# Edits to a nanobody against ParE

The target is the bacterial plasmid stabilization protein ParE: MTDYVLTSAAEADLRGTILYTRLQWGDEQLRRYIDTLEHALVDVARGLGTCRPMESIAPDLRMVRCEHHFVFCLPRPDAPALIIANFP

The starting nanobody, numbered sequentially along the chain: QVQLQESGGGLVQAGGSLRLSCAASGNISSSHVDGWYRQAPGKEREFVASIFSTGFTFYADSVKGRFTISRDNAKNTVYLQMNSLKPEDTAVYYCAVIDFYGYDDDDYERYWGQGTQVTVSS

Predicted structure:
């Protein structure tokens, strides 16, 4: 079972970040970033790690910083958590 | 700094509609959230609706299906369309912008407008 799924907008943000990271820093740095991001996404989807509630923005919304990005996640009771934004 | 100016409030009969606007001046990053909040006399300020710069929206349960938040990026303005208004919607409505320019001590900046009164008569 997948812990999370991305919105189209969040996926587009991620794709841009992947391309930029590969071009600027190469494959090894990209791999490290993807590993860090995957762990952060799983943690925020499960309510673990350093995620912060962002109830002032929306009920049940969570946010975590991953490197230089703000990742926003909406948990859902009977579905994978929804990643709605990855702000650079 | 960012300055926010709400407009569009007023007196309306129950069942009526109003459209609130919030024009922003100053520099807001492409990574921001706009929101509407309201405060009735004797109550705490409460969340009404928000919209991410990516277009994703949220609503409080009490307004779902009646209120619509939207944004015009060219005008740097966020709107709240309020339909089927009820006396319990009476409040001062505030807009806010939360700007996630992500290298500062506090992670983000929040800006508030001065508020606009909405009064719904029965």
């Amino acid at each position: 079972m997948t812990d999370y799924v991305l919105t189209s907008a969040a996926e587009a943000d991620l794709r841009g970040t992947i391309l930029y990271t590969r071009l600027q820093w190469g494959d090894e740095q990209l791999r490290r970033y993807i590993d860090t991001l995957e762990h952060a996404l799983v943690d925020v989807a499960r309510g673990l790690g350093t995620c912060r509630p962002m109830e002032s923005i929306a009920p049940d919304l969570r946010m975590v910083r991953c490197e230089h990005h703000f990742v926003f996640c909406l948990p859902r009771p009977d579905a994978p958590a929804l990643i709605i934004a990855n702000f650079p | 700094q960012v300055q926010l100016q709400e407009s569009g409030g007023g007196l309306v009969q129950a069942g009526g509609s109003l459209r609130l606007s919030c024009a922003a001046s100053g520099n807001i990053s492409s990574s921001h959230v706009d929101g509407w909040y309201r405060q009735a006399p004797g109550k705490e300020r409460e969340f009404v609706a928000s919209i991410f710069s990516t277009g994703f929206t949220f609503y409080a349960d009490s307004v779902k299906g009646r209120f619509t938040i939207s944004r015009d990026n060219a005008k740097n303005t966020v709107y709240l369309q309020m339909n089927s208004l009820k006396p319990e919607d009476t409040a001062v409505y505030y807009c806010a912008v939360i700007d996630f320019y992500g290298y500062d001590d506090d992670d983000y900046e929040r800006y508030w407008g001065q508020g606009t009164q909405v009064t719904v008569s029965s």

Nothing here was measured; every structure and every effect on binding is a prediction.

1. The first design combined F52Y/F58V/D106R. In the binder's CDR2, F52 lay among the target's I57, L61, F72, I84, A85 and F87, and F58 rested against target A58, L74 and I84. D106, in CDR3, had no consistent partner. Predicted affinity decreased sharply, and the starting nanobody remained the best design so far. The complex could not be modelled reliably, so no new contacts could be read and no single edit blamed.

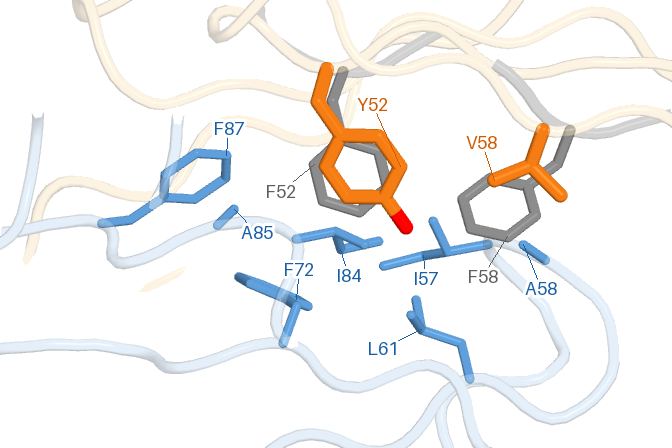
F52Y and F58V near target I57, A58, F72, I84 and F87, with old side chains in gray, new ones in orange and target residues in blue. The close-ups each come from a single predicted structure, whose polar contacts are dashed; a bond that most other predictions lack is treated as absent in the text.

2. G102Y replaced a CDR3 glycine that only grazed the target's R65 and F70. Predicted affinity stayed about level, and the edit was not kept. The tyrosine lay against target R65 and H68. There was evidently room for a ring, but covering these polar side chains seemed to earn little by itself.

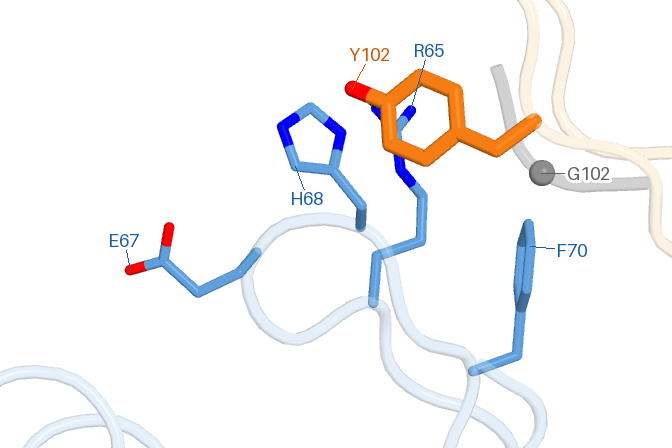
G102Y beside target R65, E67, H68 and F70.

3. Next came F52Y alone, adding a hydroxyl to the binder ring surrounded by target I57, L61, F72, I84, A85 and F87. This was predicted to diminish binding greatly and was discarded. Again no trustworthy placement emerged. A buried hydroxyl needs space and a hydrogen-bond partner, and this greasy pocket probably offered neither. The edit alone could have accounted for the loss in design 1.

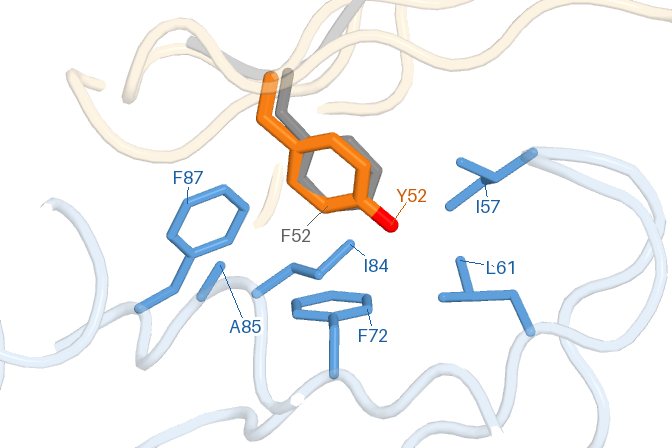
F52Y among target I57, L61, F72, I84, A85 and F87.

4. G102Y/R110E paired the replacement of the glycine near target R65 and F70 with a charge reversal at CDR3's R110, which hydrogen-bonded to target S56. The pair left predicted affinity essentially unchanged, and neither edit was retained. Y102 again met target R65 and H68, while E110 only brushed S56. The arginine's bond appeared dispensable in this setting.

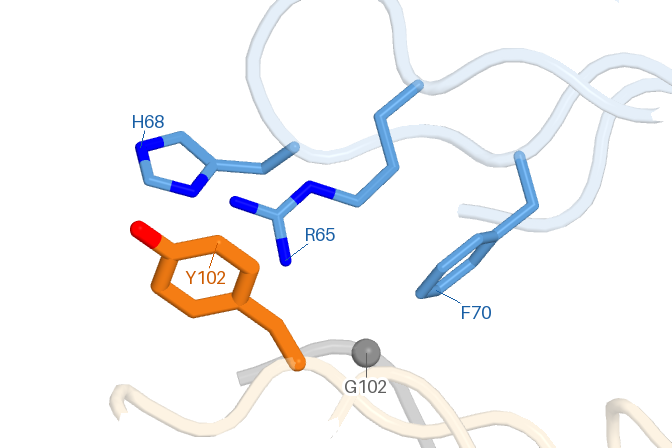
G102Y with target R65, H68 and F70.

5. S31W put a large ring in CDR1, where the serine touched target F87. No real change in binding was predicted, so the serine stayed. The tryptophan reached both F87 and P88, at the very end of the target chain, where extra bulk may have stayed too exposed to help.

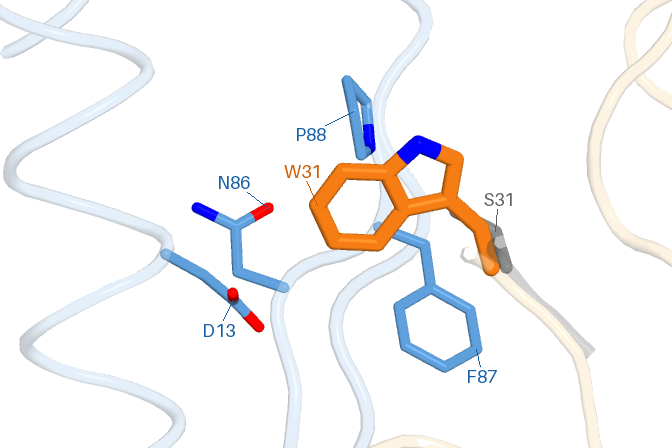
S31W near target D13, N86, F87 and P88.

6. In F58L/R110E, the binder gave up the ring lying against target A58, L74 and I84, along with the arginine bonded to target S56. Predicted affinity held steady, and the design was set aside. L58 retained only A58, and this time E110 hydrogen-bonded to S56. Elsewhere, binder F52 lost target L61, but binder V33 reached target F87 and the backbone of binder D106 bonded to target R52. These shifts may have balanced out, or the ring at 58 may have mattered little.

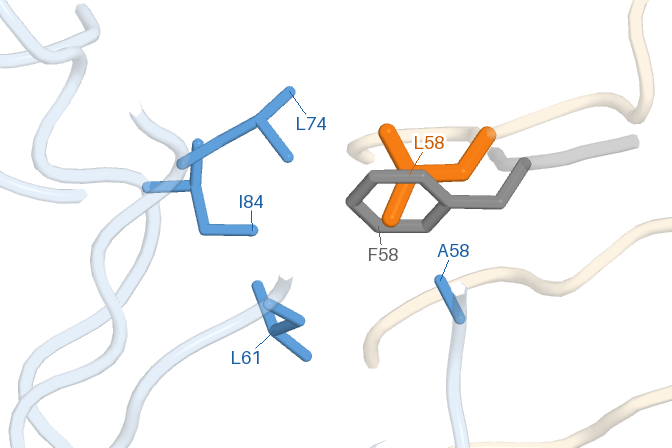
F58L near target A58, L61, L74 and I84.

7. Y103T/D104Y/R110K changed CDR3, where Y103 and D104 skimmed target R65 and R110 bonded to target S56. The edits were predicted neither to boost nor to diminish binding appreciably, and were not carried forward. T103 and Y104 hydrogen-bonded to R65 through their backbones, Y104 leaned on target H68, and K110 hardly reached S56. The loop seemed able to trade polar contacts at little net cost.

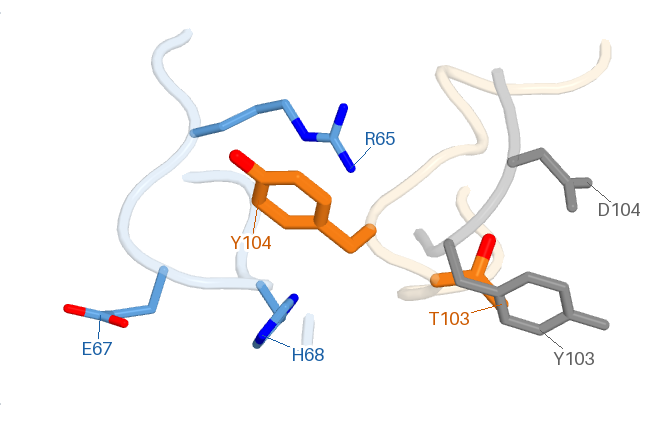
D104Y and Y103T near target R65, E67 and H68, with the old binder laid onto the new pose.

8. S31D/D107I/Y108A altered the serine beside target F87 and two CDR3 residues. Binder D107 formed salt bridges with target R52 and R65 and touched F70, while binder Y108 lay against target M54. Predicted affinity decreased, and the starting nanobody was still the best design so far. D31 touched F87 and P88, but neither I107 nor A108 held a lasting contact. Losing the charge pairing and the methionine contact together was a plausible cause, though the aspartate at 31 could have contributed.

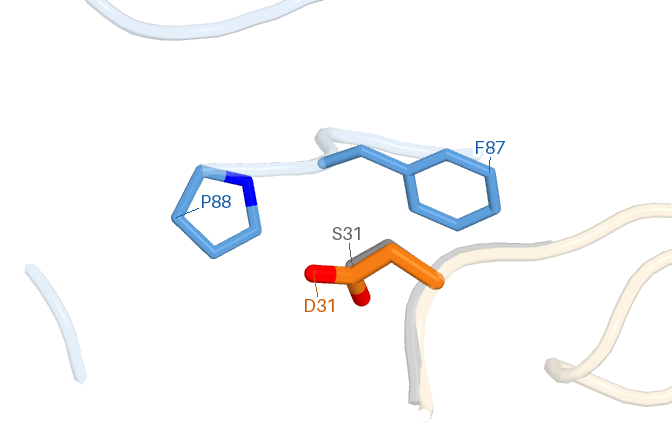
S31D beside target F87 and P88.

9. S31G removed the small binder side chain next to target F87. Binding was predicted to be much the same, and the edit was dropped. The glycine made only glancing contact with F87, which binder V33 now touched. With tryptophan and glycine both tolerated, size at position 31 seemed unimportant.

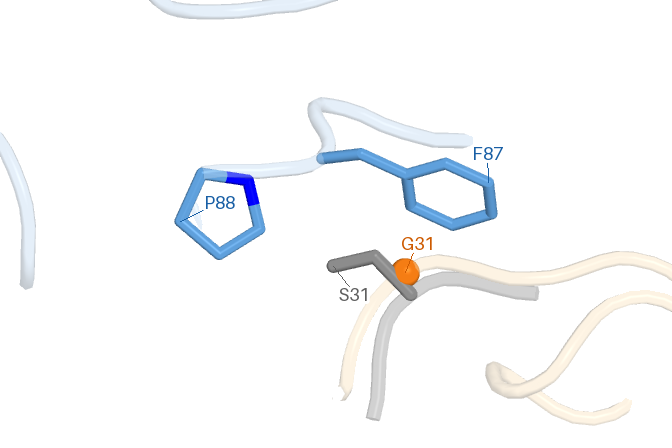
G31 in place of S31, beside target F87 and P88.

10. D107Q neutralized the binder aspartate that paired with target R52 and R65 and touched F70. Predicted affinity hardly moved, and the aspartate was retained. The glutamine lost the salt bridges and just grazed F70. Surface charge pairs compete with water and can be worth less than they look. This suggested that the loss in design 8 involved more than the missing charge.

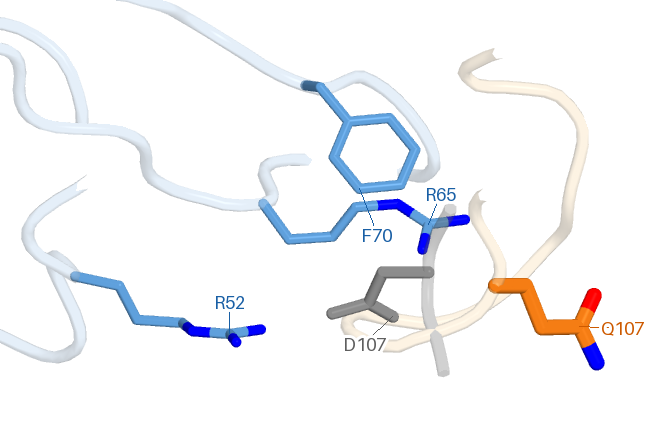
D107Q near target R52, R65 and F70.

11. F58Y/I98T/G102Y changed the binder ring on target A58, L74 and I84, the CDR3 isoleucine on target I57, and the glycine near target R65 and F70. Together they were predicted to boost binding, and this became the best design so far. Y58 touched target A58, P59 and L74 and hydrogen-bonded to the P59 backbone. T98 stayed on I57, and Y102 covered R65, H68 and F70.

The binder's framework contacts shifted too. Y37 moved its hydrogen bond from the backbone of target S56 to that of I57, while F47 and S50 lost their contacts with I57. Binder V33 also gained target F87. The target loop may have found a better seat, but no edit could be credited separately, and G102Y alone had been neutral.

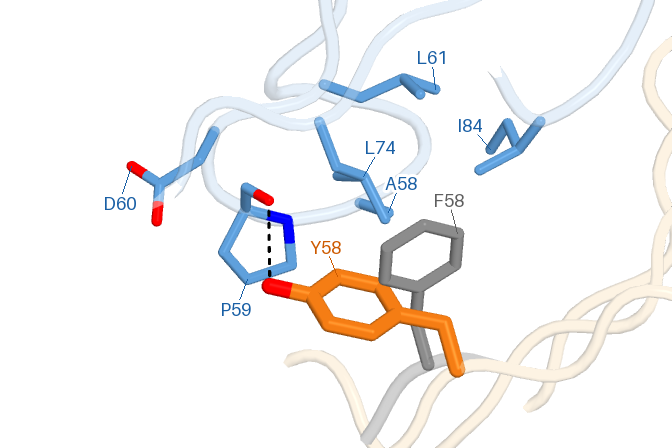
F58Y with target A58, P59, D60, L61, L74 and I84.

12. V33I/T98S enlarged a CDR1 valine touching target I57 and F87 and trimmed the CDR3 threonine touching I57. Predicted affinity increased again, making this the best design so far. I33 added target F72 to its neighbours, and S98 kept I57. Further along CDR3, Y102 gained a backbone hydrogen bond to target R65 and contact with H69, and Y103 bonded to target H68. The longer isoleucine probably filled the hydrophobic patch better, perhaps with room made by the serine, though the two were not tested apart.

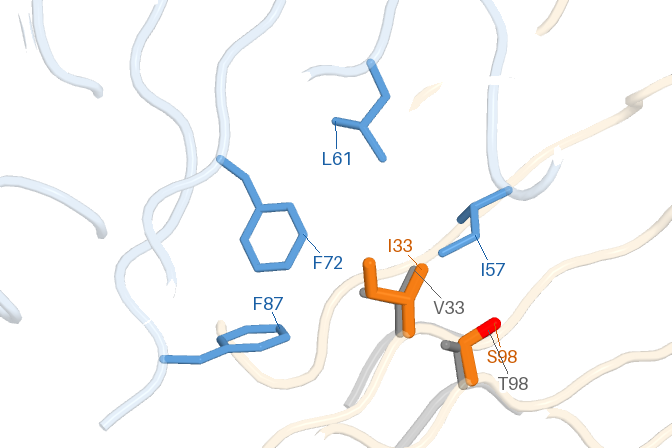
V33I and T98S near target I57, L61, F72 and F87.

13. F56I replaced a CDR2 ring that spanned target T7, L74, L82 and I84. The edit was predicted to diminish binding and was not kept. The isoleucine touched only target A9 and I84. Hydrophobicity alone was apparently insufficient here, since the shorter, branched side chain lacked the ring's reach toward the leucines.

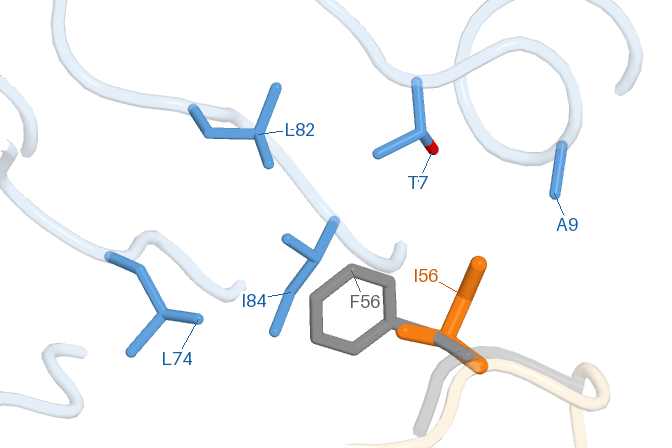
F56I among target T7, A9, L74, L82 and I84.

14. F52I/F100M/Y101V replaced three aromatic binder residues. F52 touched target L61, F72, I84, A85 and F87; F100, in CDR3, touched target M54, I57, F70, F72 and F87; and Y101 skimmed F70. Predicted affinity fell steeply, so design 12 stood. I52 kept only I84 and F87, M100 only F72 and F87, and V101 had no regular partner. Binder I33 and T54 also lost F87, and Y102 lost its backbone bond to target R65. The hydrophobic centre was probably left underfilled, though each edit's share was unknown.

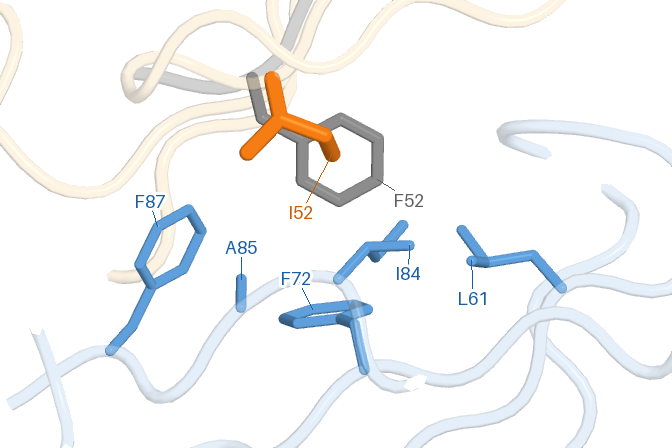
F52I among target L61, F72, I84, A85 and F87.

15. Y58G stripped away the binder tyrosine that touched target A58, P59 and L74 and bonded to the P59 backbone. Predicted affinity was about the same, and the tyrosine stayed. The glycine made no sustained contact, binder D107 settled against target R65, and binder Y108 lost a hydrogen bond to target S56. The contacts did not explain this tolerance, which cast doubt on Y58 as the source of the gain in design 11.

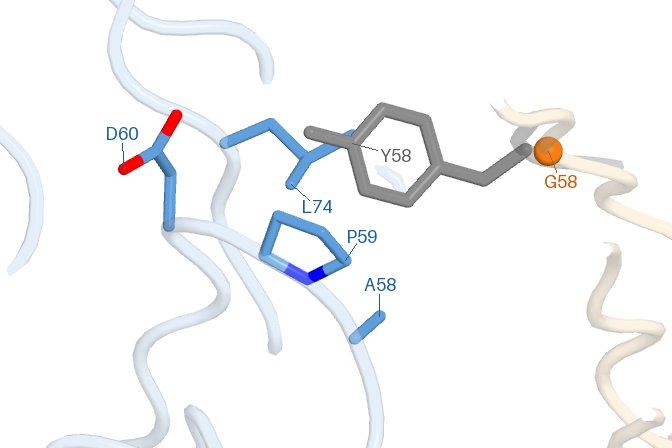
Y58G near target A58, P59, D60 and L74.

16. S50D/F52I changed a CDR2 serine in light contact with target A58 and the ring set among target L61, F72, I84, A85 and F87. A large decrease in affinity was predicted, and both edits were dropped. The binder could not be placed with confidence. A charge beside a nonpolar surface and a poorly filled pocket were both plausible causes. Every design that replaced F52 had fared far worse, although isoleucine was never tried alone.

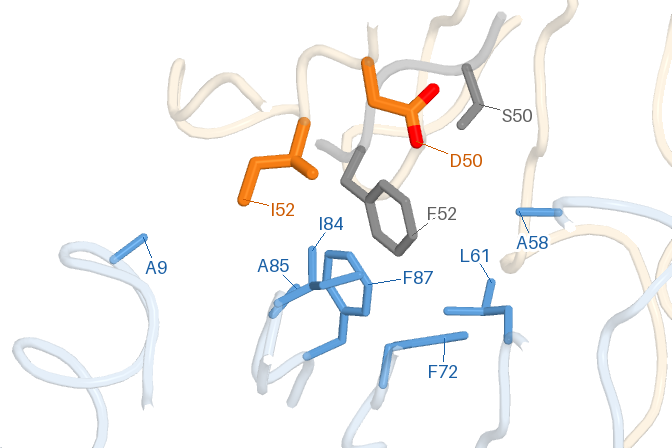
F52I and S50D near target A58, L61, F72, I84 and F87.

17. T54N changed a CDR2 threonine that rested against target F87. Predicted affinity increased, and this became the best design so far. The asparagine lay against A9 and D13 in a target helix, hydrogen-bonding to D13 and to the backbone of I84 in a strand. Binder S31 gained a bond to the target P88 backbone, while binder F52 lost target A85. The amide probably reached polar partners that threonine could not, linking helix and strand.

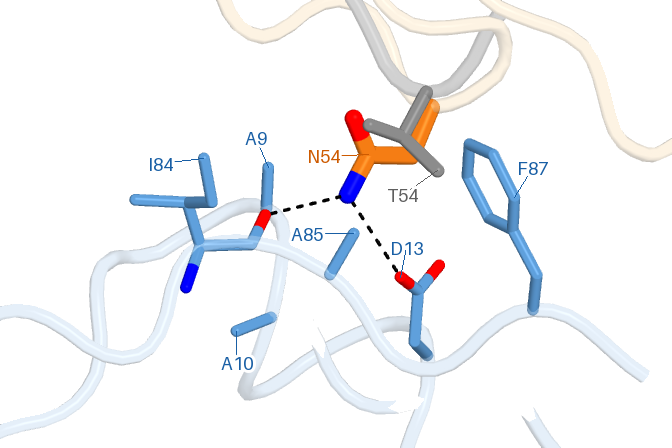
T54N with target A9, A10, D13, I84, A85 and F87.

18. S31T/N54G/R110N edited three hydrogen-bonding binder residues. S31 touched target F87 and bonded to the P88 backbone, N54 bonded to target D13 and the I84 backbone, and R110 bonded to target S56 and lay against I57. The combination was predicted to diminish binding severely and was not adopted. T31 touched F87 and P88 without the bond, G54 only brushed target A9, and N110 lost steady contact. Binder Y102 also lost its bonds to target R65 and H68, although binder F56 gained target L82. Since positions 31 and 110 had tolerated earlier edits, N54G was the likeliest cause, but it was not isolated.

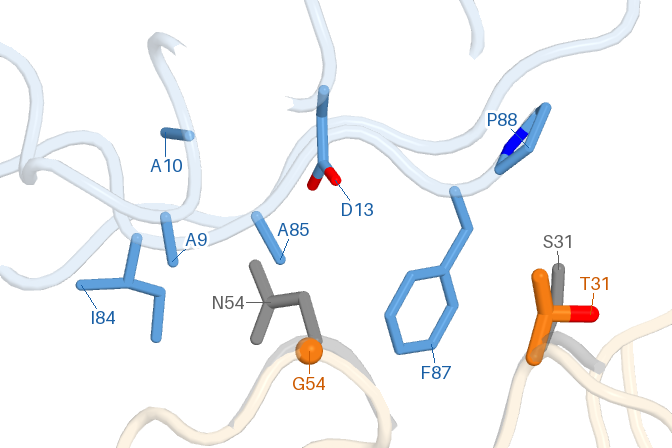
N54G and S31T near target A9, D13, I84, F87 and P88.

Design 17 was the best overall, carrying V33I/T54N/F58Y/I98S/G102Y. Its interface was modelled with confidence, and its predicted affinity was far higher than that of the starting nanobody.

Its sequence was: QVQLQESGGGLVQAGGSLRLSCAASGNISSSHIDGWYRQAPGKEREFVASIFSNGFTYYADSVKGRFTISRDNAKNTVYLQMNSLKPEDTAVYYCAVSDFYYYDDDDYERYWGQGTQVTVSS

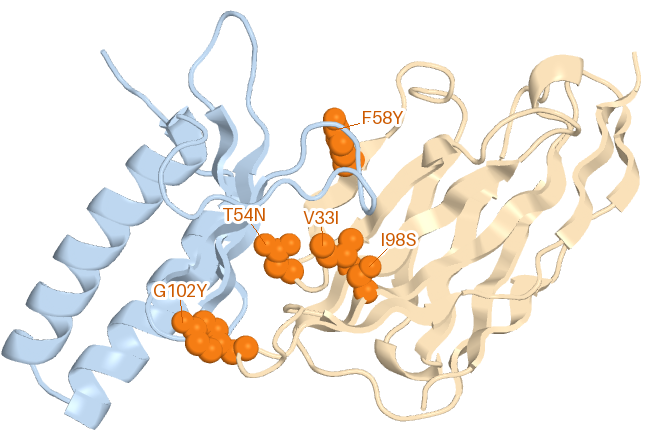
The whole final complex, with the target pale blue, the binder pale orange and the side chains that differ from the start as orange spheres.

Overall, the predictions favored a binder that filled the hydrophobic surface formed by the target's F70, F72, L74, I84 and F87 and its loop residues I57 and L61. Binder F52 and F56 had the clearest support, with phenylalanine preferred over tyrosine at 52 and over isoleucine at 56. F100, I33 with a small residue at 98, and Y102 over target R65 and H68 completed the favored set, though their support came from combined edits. At the edge of this surface, the predictions favored asparagine at binder position 54, bonded to target D13 and the I84 backbone.

Binder positions 31, 58 and 110 accepted varied side chains, and 107 did not need its charge. The changes to avoid, by these predictions, were a hydroxyl on the ring at 52 and smaller side chains in place of the central aromatics. Removing the amide at 54, adding a charge at 50, or giving up D107 and Y108 together also looked risky, on less direct evidence.